# Varying a nanobody against Bifidobacterium Cas2

The target is the CRISPR-associated endoribonuclease Cas2 from Bifidobacterium.

Target sequence: MNNLMQRYIVAYDIKDDSRRIRVAKLLQSYGNRLQYSVFLMEMREVRLVRMEERLHTLINGAEDSVVIARLDDAKASESIVFIGSRNYEDVRVPTVI

The binder is a nanobody of 119 residues, starting from: QLQLVESGGGLVQPGGSLRLSCEASGFLLSDLINGWYRQAPGKQRELVAFISLSGRTKYADSVKGRFTISRDNAKNTVYLQMNSLRPEDTAIYYCAAHLDTGPTETQYWGKGTPVTVSS

Folding the sequences together gives this model.
């Protein structure tokens, strides 16, 4: 645990349409959308914990799932590879080909 | 108006204990994530422990099992109990509160309280 900026991939599978919209809106406030249900966050771990608390209030633990993975290689933007031409545009997300 | 005031720092021998306190005024600590940070000379400030709004706690690996963060909402105070202190724990310890709106974050900092663990 440290106070440095970390990168996280957040992916979700939410059964209910209303809950799914609210989850996406929450995640958009923290980071950038890479795919329909996949987000990239660049933030300190303290912020991740607050986001997790908010997620916990929105999901149905019996039906929904959220996966959060920390990217260890903060030095290399090449650690994320995009295949295909479809994008979710957010000017704050680095473009990696 | 918004203030965090740390206390409880000092000089202690290796293996000793200290309890740091941080009292907030002008806001409720229970509305924010509360944390303890430390900075030794020539090093970057590091996060030692935090406690979330729901009371979840997390610790740096270097202090796990030795340090305990807690919060007393009635006193609007967060604590850091430091046991089994080592010379490498020597640092200025800072209390922090984190307001996180999602798009932005605001950090409120205390002035710090020095801790010296003498060998």

The site on Cas2 is mostly helical. One stretch presents hydrophobic Val46 and Val49 among acidic Glu45, Glu52 and Glu53 and basic Arg47, Arg50 and Arg54. Gln28, Ser29 and Tyr30 lie nearby, as do the loop residues Met1 and Asn3. Numbering is sequential along each chain and follows no antibody scheme.

All structures and binding outcomes here are computed, not measured. Each trial is compared with the parent, the best design so far.

## 1. L53K

What happens when L53K puts a positive charge in CDR2? The replacement is predicted to impair binding severely. The parent's Leu53 rests against target Arg50, with a backbone hydrogen bond to Glu53, whereas the variant cannot be placed reliably. Repulsion between lysine and Arg50 is a plausible cause.

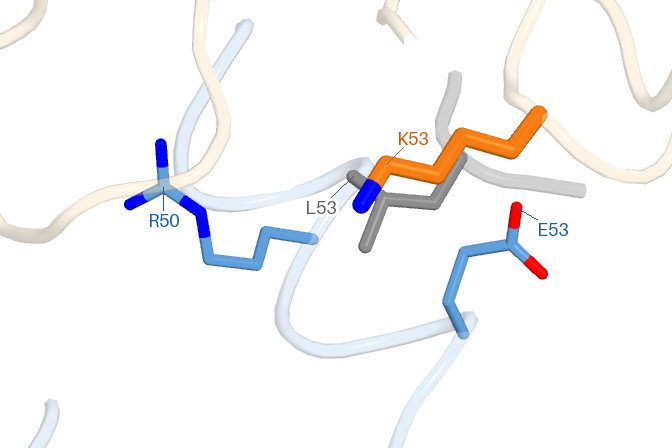
L53K beside target Arg50 and Glu53, with the old side chain gray, the new one orange and target residues blue. The close-ups each come from a single predicted structure, whose polar contacts are dashed; the text follows the consensus of the predictions, so the two can differ.

## 2. Y59A

Does removing a CDR2 ring through Y59A matter? Predicted binding hardly changes, and the parent stays. Tyrosine and alanine both only graze target Met1, suggesting that the ring contributes little. Next door, binder Lys58 trades its packing against target Val49 for Met1 and Glu45.

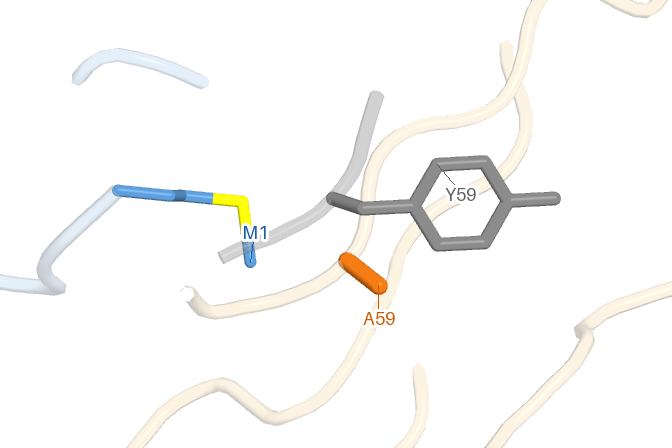
Y59A beside target Met1.

## 3. H98Y

How does CDR3 respond to H98Y? This replacement is predicted to destabilize the complex greatly. Binder His98 lies against target Val46, and with tyrosine no dependable arrangement emerges. The longer side chain may not fit the space.

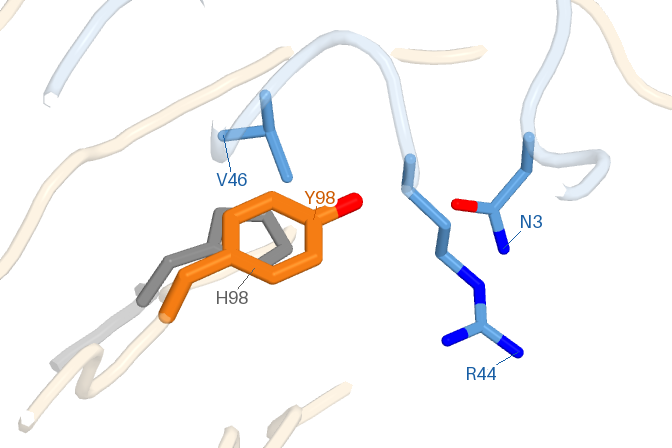
H98Y with target Asn3, Arg44 and Val46.

## 4. R56H and E105V

What follows from R56H in CDR2 together with E105V in CDR3? The pair is predicted to impair binding sharply. In the parent, Arg56 forms a salt bridge with target Glu52, while Glu105 pairs with target Arg44 and leans on Arg47. The variant's position is uncertain. Losing complementary charges could explain this, but the two effects cannot be separated.

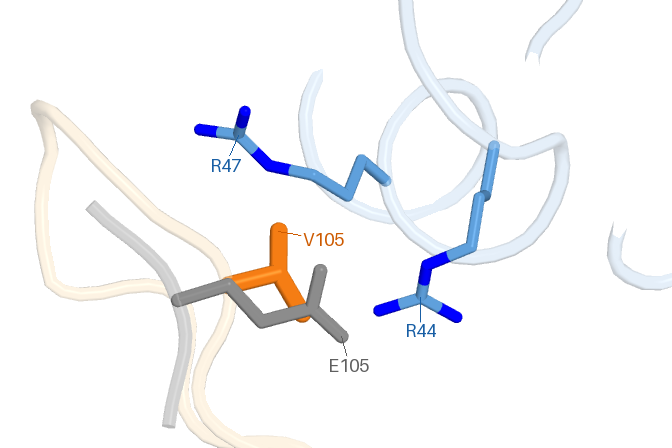
E105V near target Arg44 and Arg47, with the variant laid onto the parent's pose.

## 5. Q107D

What does an added acid, Q107D, do in CDR3? It leaves predicted binding about level and is not kept. Gln107 scarcely reaches target Arg44, whereas aspartate forms a salt bridge with it. Binder Ile33 also gains contact with target Val49, and binder Lys58 pairs with Glu52. Perhaps the new ion pairs only repay the cost of taking charges out of water.

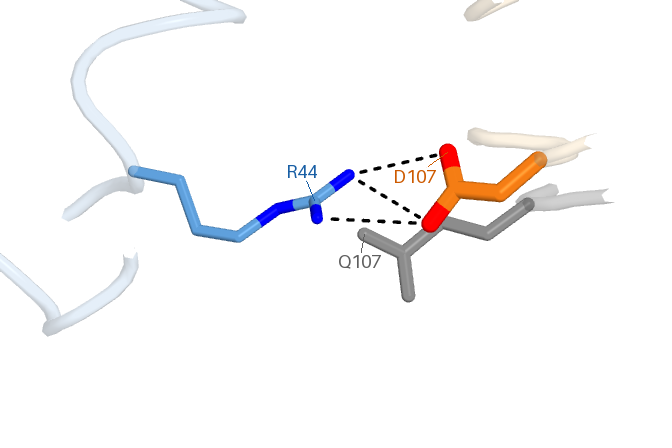
Q107D beside target Arg44.

## 6. K58E

And if K58E reverses a charge in CDR2? The complex is predicted to be about as stable as before, so the parent stands. Lys58 forms a salt bridge with target Glu45 and touches Val49; glutamate gives these up and sits near the like charge of Glu45. The contacts do not explain this tolerance.

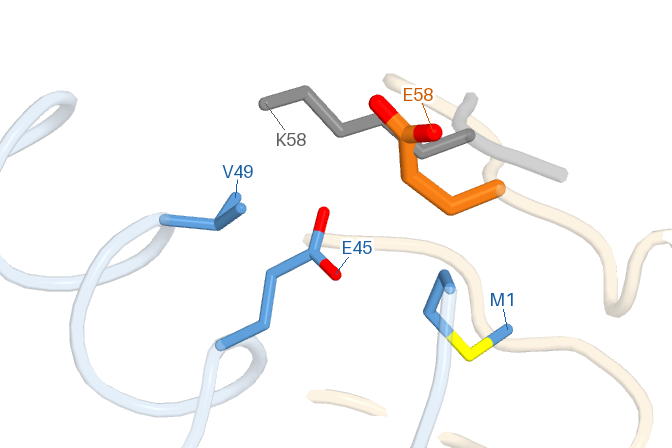
K58E with target Met1, Glu45 and Val49.

## 7. S52R and G102E

What if two small residues become large and charged, through S52R in CDR2 and G102E in CDR3? Together they are predicted to destabilize the complex severely. Binder Ser52 hydrogen-bonds to target Glu53, and the Gly102 backbone to target Arg47. Although the new charges look complementary, no convincing pose results. Crowding, or the loss of glycine's backbone freedom, may be responsible.

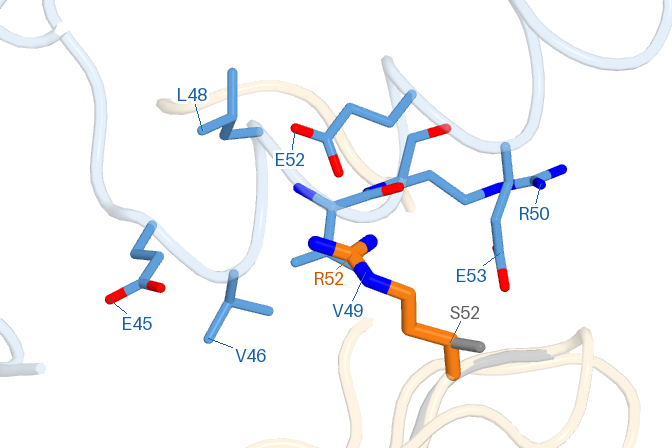
S52R near target Val49, Arg50, Glu52 and Glu53, with the variant superimposed on the parent's pose.

## 8. R56Y and Y59F

How do R56Y and Y59F fare together in CDR2? They are predicted to impair binding. The parent's Arg56 pairs with target Glu52 and its Tyr59 brushes Met1, but the variant's contacts cannot be read with confidence. Since position 59 tolerates alanine, losing arginine seems the likelier cause.

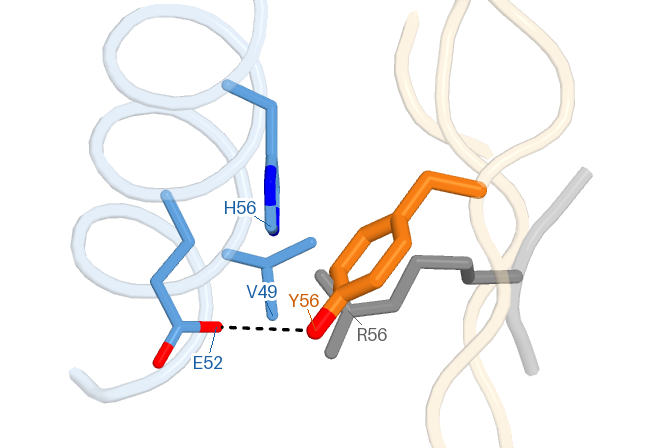
R56Y with target Val49, Glu52 and His56.

## 9. L53M and Q107D

Does pairing L53M with Q107D alter anything? Predicted binding is much the same, and neither is retained. Methionine keeps leucine's contact with target Arg50 but loses the backbone hydrogen bond to Glu53, while binder Asp107 again pairs with target Arg44. The nanobody shifts: its Leu47 and Phe50 leave target Met1, Phe50 meets Glu45, and its Tyr37 reaches Asn2. Gains and losses may cancel.

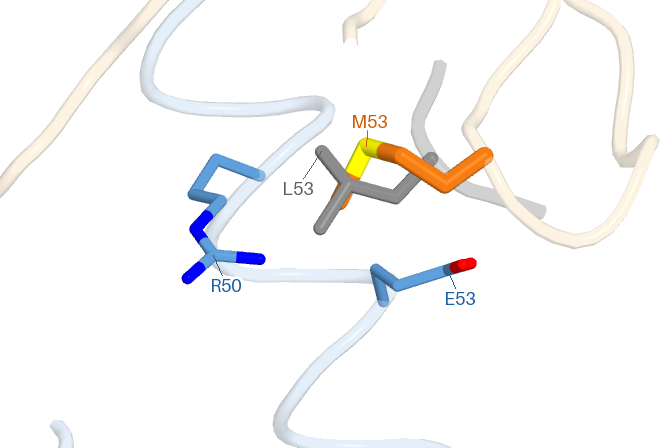
L53M beside target Arg50 and Glu53.

## 10. L53P and Y59A

What comes of combining L53P with Y59A? The pair is predicted to improve binding, and this variant becomes the parent. Pro53 still lies against target Arg50, without the backbone hydrogen bond to Glu53, and Ala59 remains at the edge of target Met1. Binder Lys58 loses contact with target Val49, and binder Glu105 its salt bridge to Arg44.

Because Y59A alone makes little difference, proline probably drives the gain. Its ring restricts the backbone and may hold CDR2 in a suitable shape, though the contacts themselves offer no explanation.

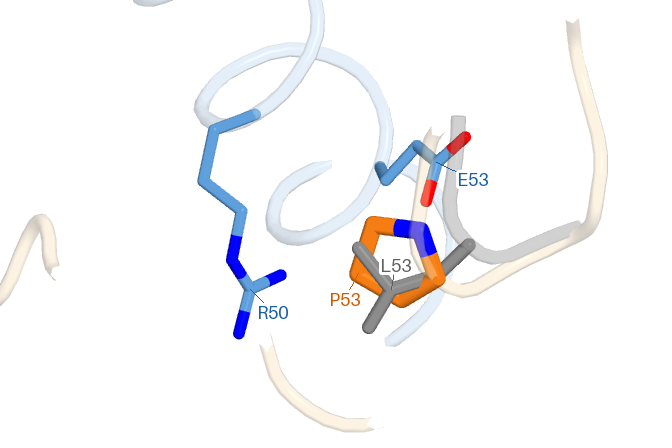
L53P beside target Arg50 and Glu53.

## 11. R56Y

What does R56Y do by itself? It is predicted to destabilize the complex. Tyrosine preserves the packing that Arg56 has against target Val49 in this parent, but cannot form the salt bridge to Glu52. Binder Glu105 regains its pairing with target Arg44, apparently without compensating. This suggests that the positive charge at position 56 matters.

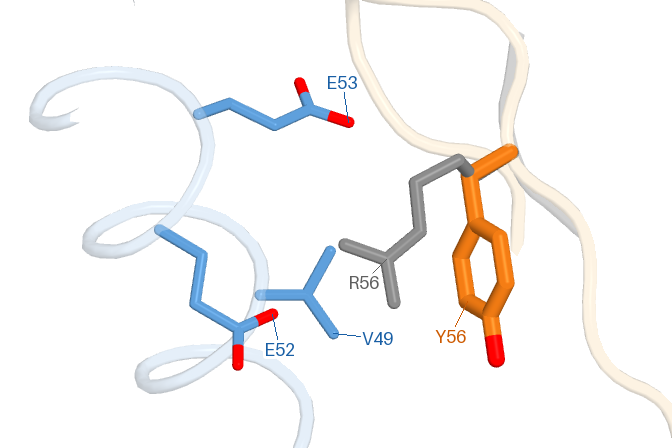
R56Y with target Val49, Glu52 and Glu53.

## 12. D100W

What happens when D100W exchanges a CDR3 acid for a large ring? The exchange is predicted to impair binding. Asp100 forms a salt bridge with target Arg47, hydrogen-bonds to Tyr30 and reaches Arg54 through a backbone hydrogen bond. Tryptophan lies against target Val46, Arg47 and Arg50 but makes none of those polar links. The pose also moves, separating binder Pro53 from Arg50 and breaking Gly102's bond to Arg47. Bulk seems a poor substitute for an acid in this basic patch.

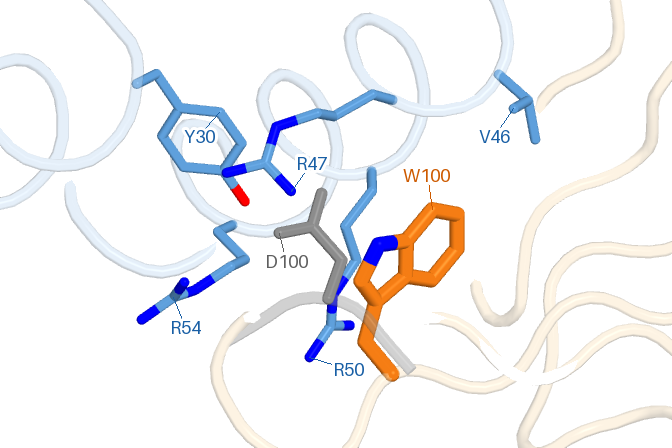
D100W among target Tyr30, Val46, Arg47, Arg50 and Arg54.

## 13. F50H and S54R

How does CDR2 take F50H with S54R? These replacements are predicted to destabilize the complex greatly. The parent's Phe50 covers target Met1, Val46 and Val49, and its Ser54 hydrogen-bonds to Glu53 through backbone and side chain. The variant has no trustworthy placement. Histidine may be too polar for that hydrophobic surface, or arginine too long for serine's role; the trial cannot distinguish them.

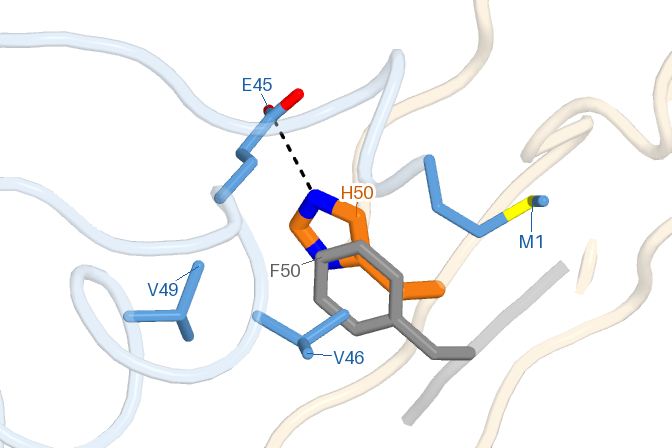
F50H with target Met1, Glu45, Val46 and Val49.

## 14. I33V

Does trimming one carbon from CDR1 with I33V register? It is predicted to stabilize the complex and is carried forward. Valine touches target Val46 and Arg50 just as isoleucine does, and binder Phe50 gains contact with target Glu45. The smaller side chain may let its neighbours settle more closely.

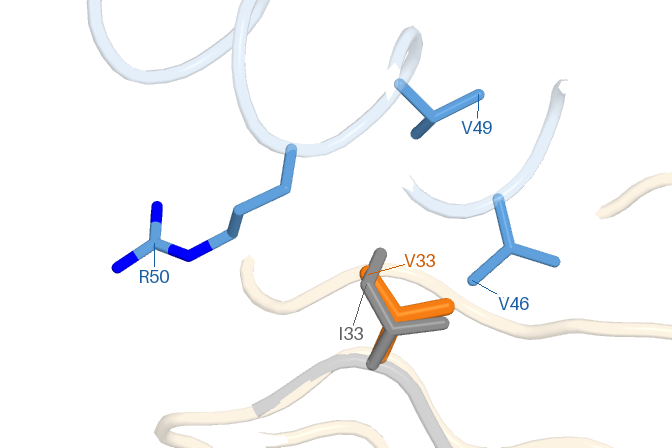
I33V with target Val46, Val49 and Arg50.

## 15. P53K and T104Y

What about P53K in CDR2 alongside T104Y in CDR3? The combination is predicted to impair binding heavily. Binder Pro53 rests on target Arg50, while Thr104 only skims target Arg47; where the variant sits is unclear. The result echoes L53K and casts suspicion on lysine, although the tyrosine may contribute.

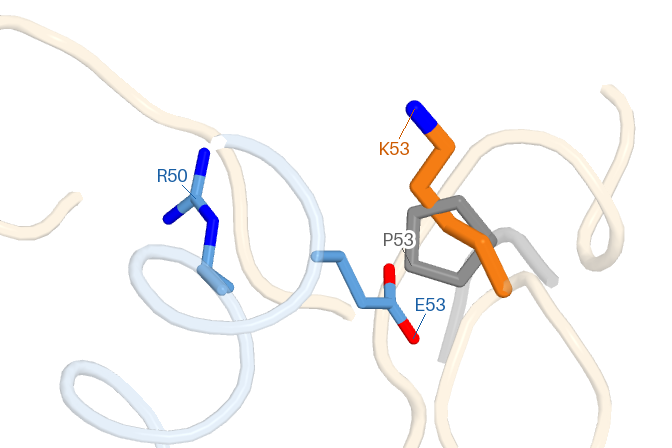
P53K beside target Arg50 and Glu53.

## 16. P53I and K58E

Where do P53I and K58E lead? They are predicted to destabilize the complex severely. In the parent, Pro53 meets target Arg50, and Lys58 touches target Met1 and pairs with Glu45. No reliable pose is found for the variant. K58E is tolerated in an earlier parent, so branched isoleucine may distort the loop, but the charge reversal could also cost more here.

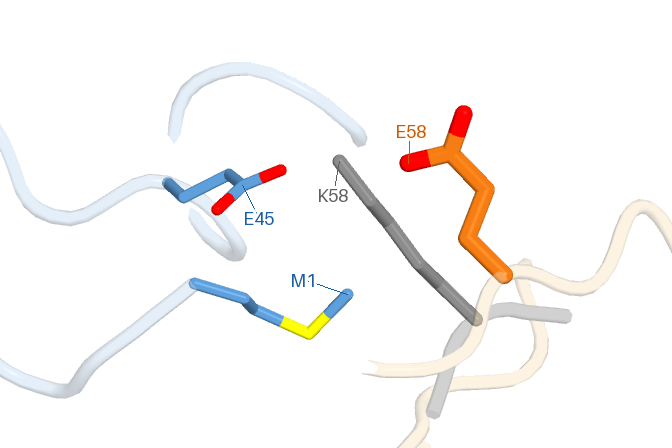
K58E beside target Met1 and Glu45.

## 17. P103Y

What does CDR3 make of P103Y? The replacement is predicted to improve binding and is kept. Tyrosine maintains proline's packing against target Ser29 and adds a hydrogen bond between their backbones, while binder Lys58 loses contact with target Met1. Unlike proline, tyrosine has a backbone NH and more freedom to turn, either of which may permit that bond.

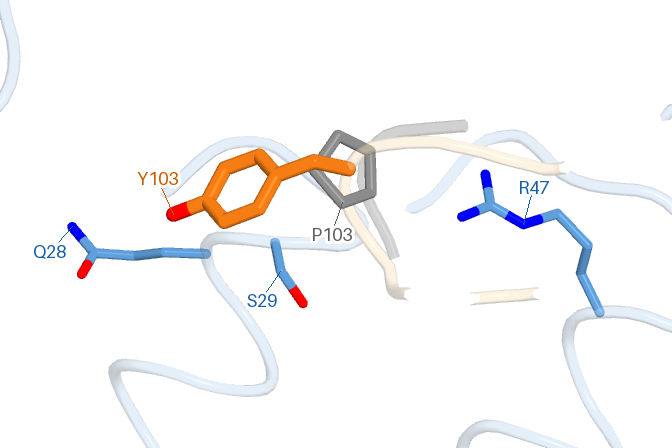
P103Y with target Gln28, Ser29 and Arg47.

## What this target wants from a binder

The best design overall comes from trial 17 and carries I33V, L53P, Y59A and P103Y. Together these are predicted to improve binding greatly over the start, with moderate confidence in the modelled interface.

Final sequence: QLQLVESGGGLVQPGGSLRLSCEASGFLLSDLVNGWYRQAPGKQRELVAFISPSGRTKAADSVKGRFTISRDNAKNTVYLQMNSLRPEDTAIYYCAAHLDTGYTETQYWGKGTPVTVSS

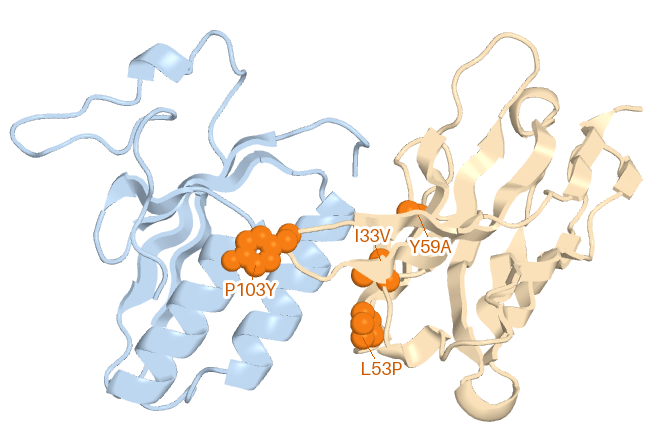
The final complex, with the target pale blue, the binder pale orange and side chains that differ from the start as orange spheres.

The predictions favor a closely fitted centre over target Val46 and Val49, formed by binder Val33, Phe50 and His98. Around it they favor matched polar groups: binder Asp100 facing target Tyr30 and Arg47, and binder Arg56 facing Glu52. Binder Ser52 and Ser54 supply small hydrogen-bonding partners for target Glu53, though neither is varied alone. Backbone character appears to matter too, with proline preferred at binder position 53 beside target Arg50, and tyrosine preferred to proline at 103 beside Ser29.

In the binder, the predictions disfavor lysine at 53, tyrosine at 56 or 98, and tryptophan at 100. Positions 58, 59 and 107 tolerate the single replacements tried, even when a salt bridge is made or broken, so an added charge pair is not enough reason to expect tighter binding.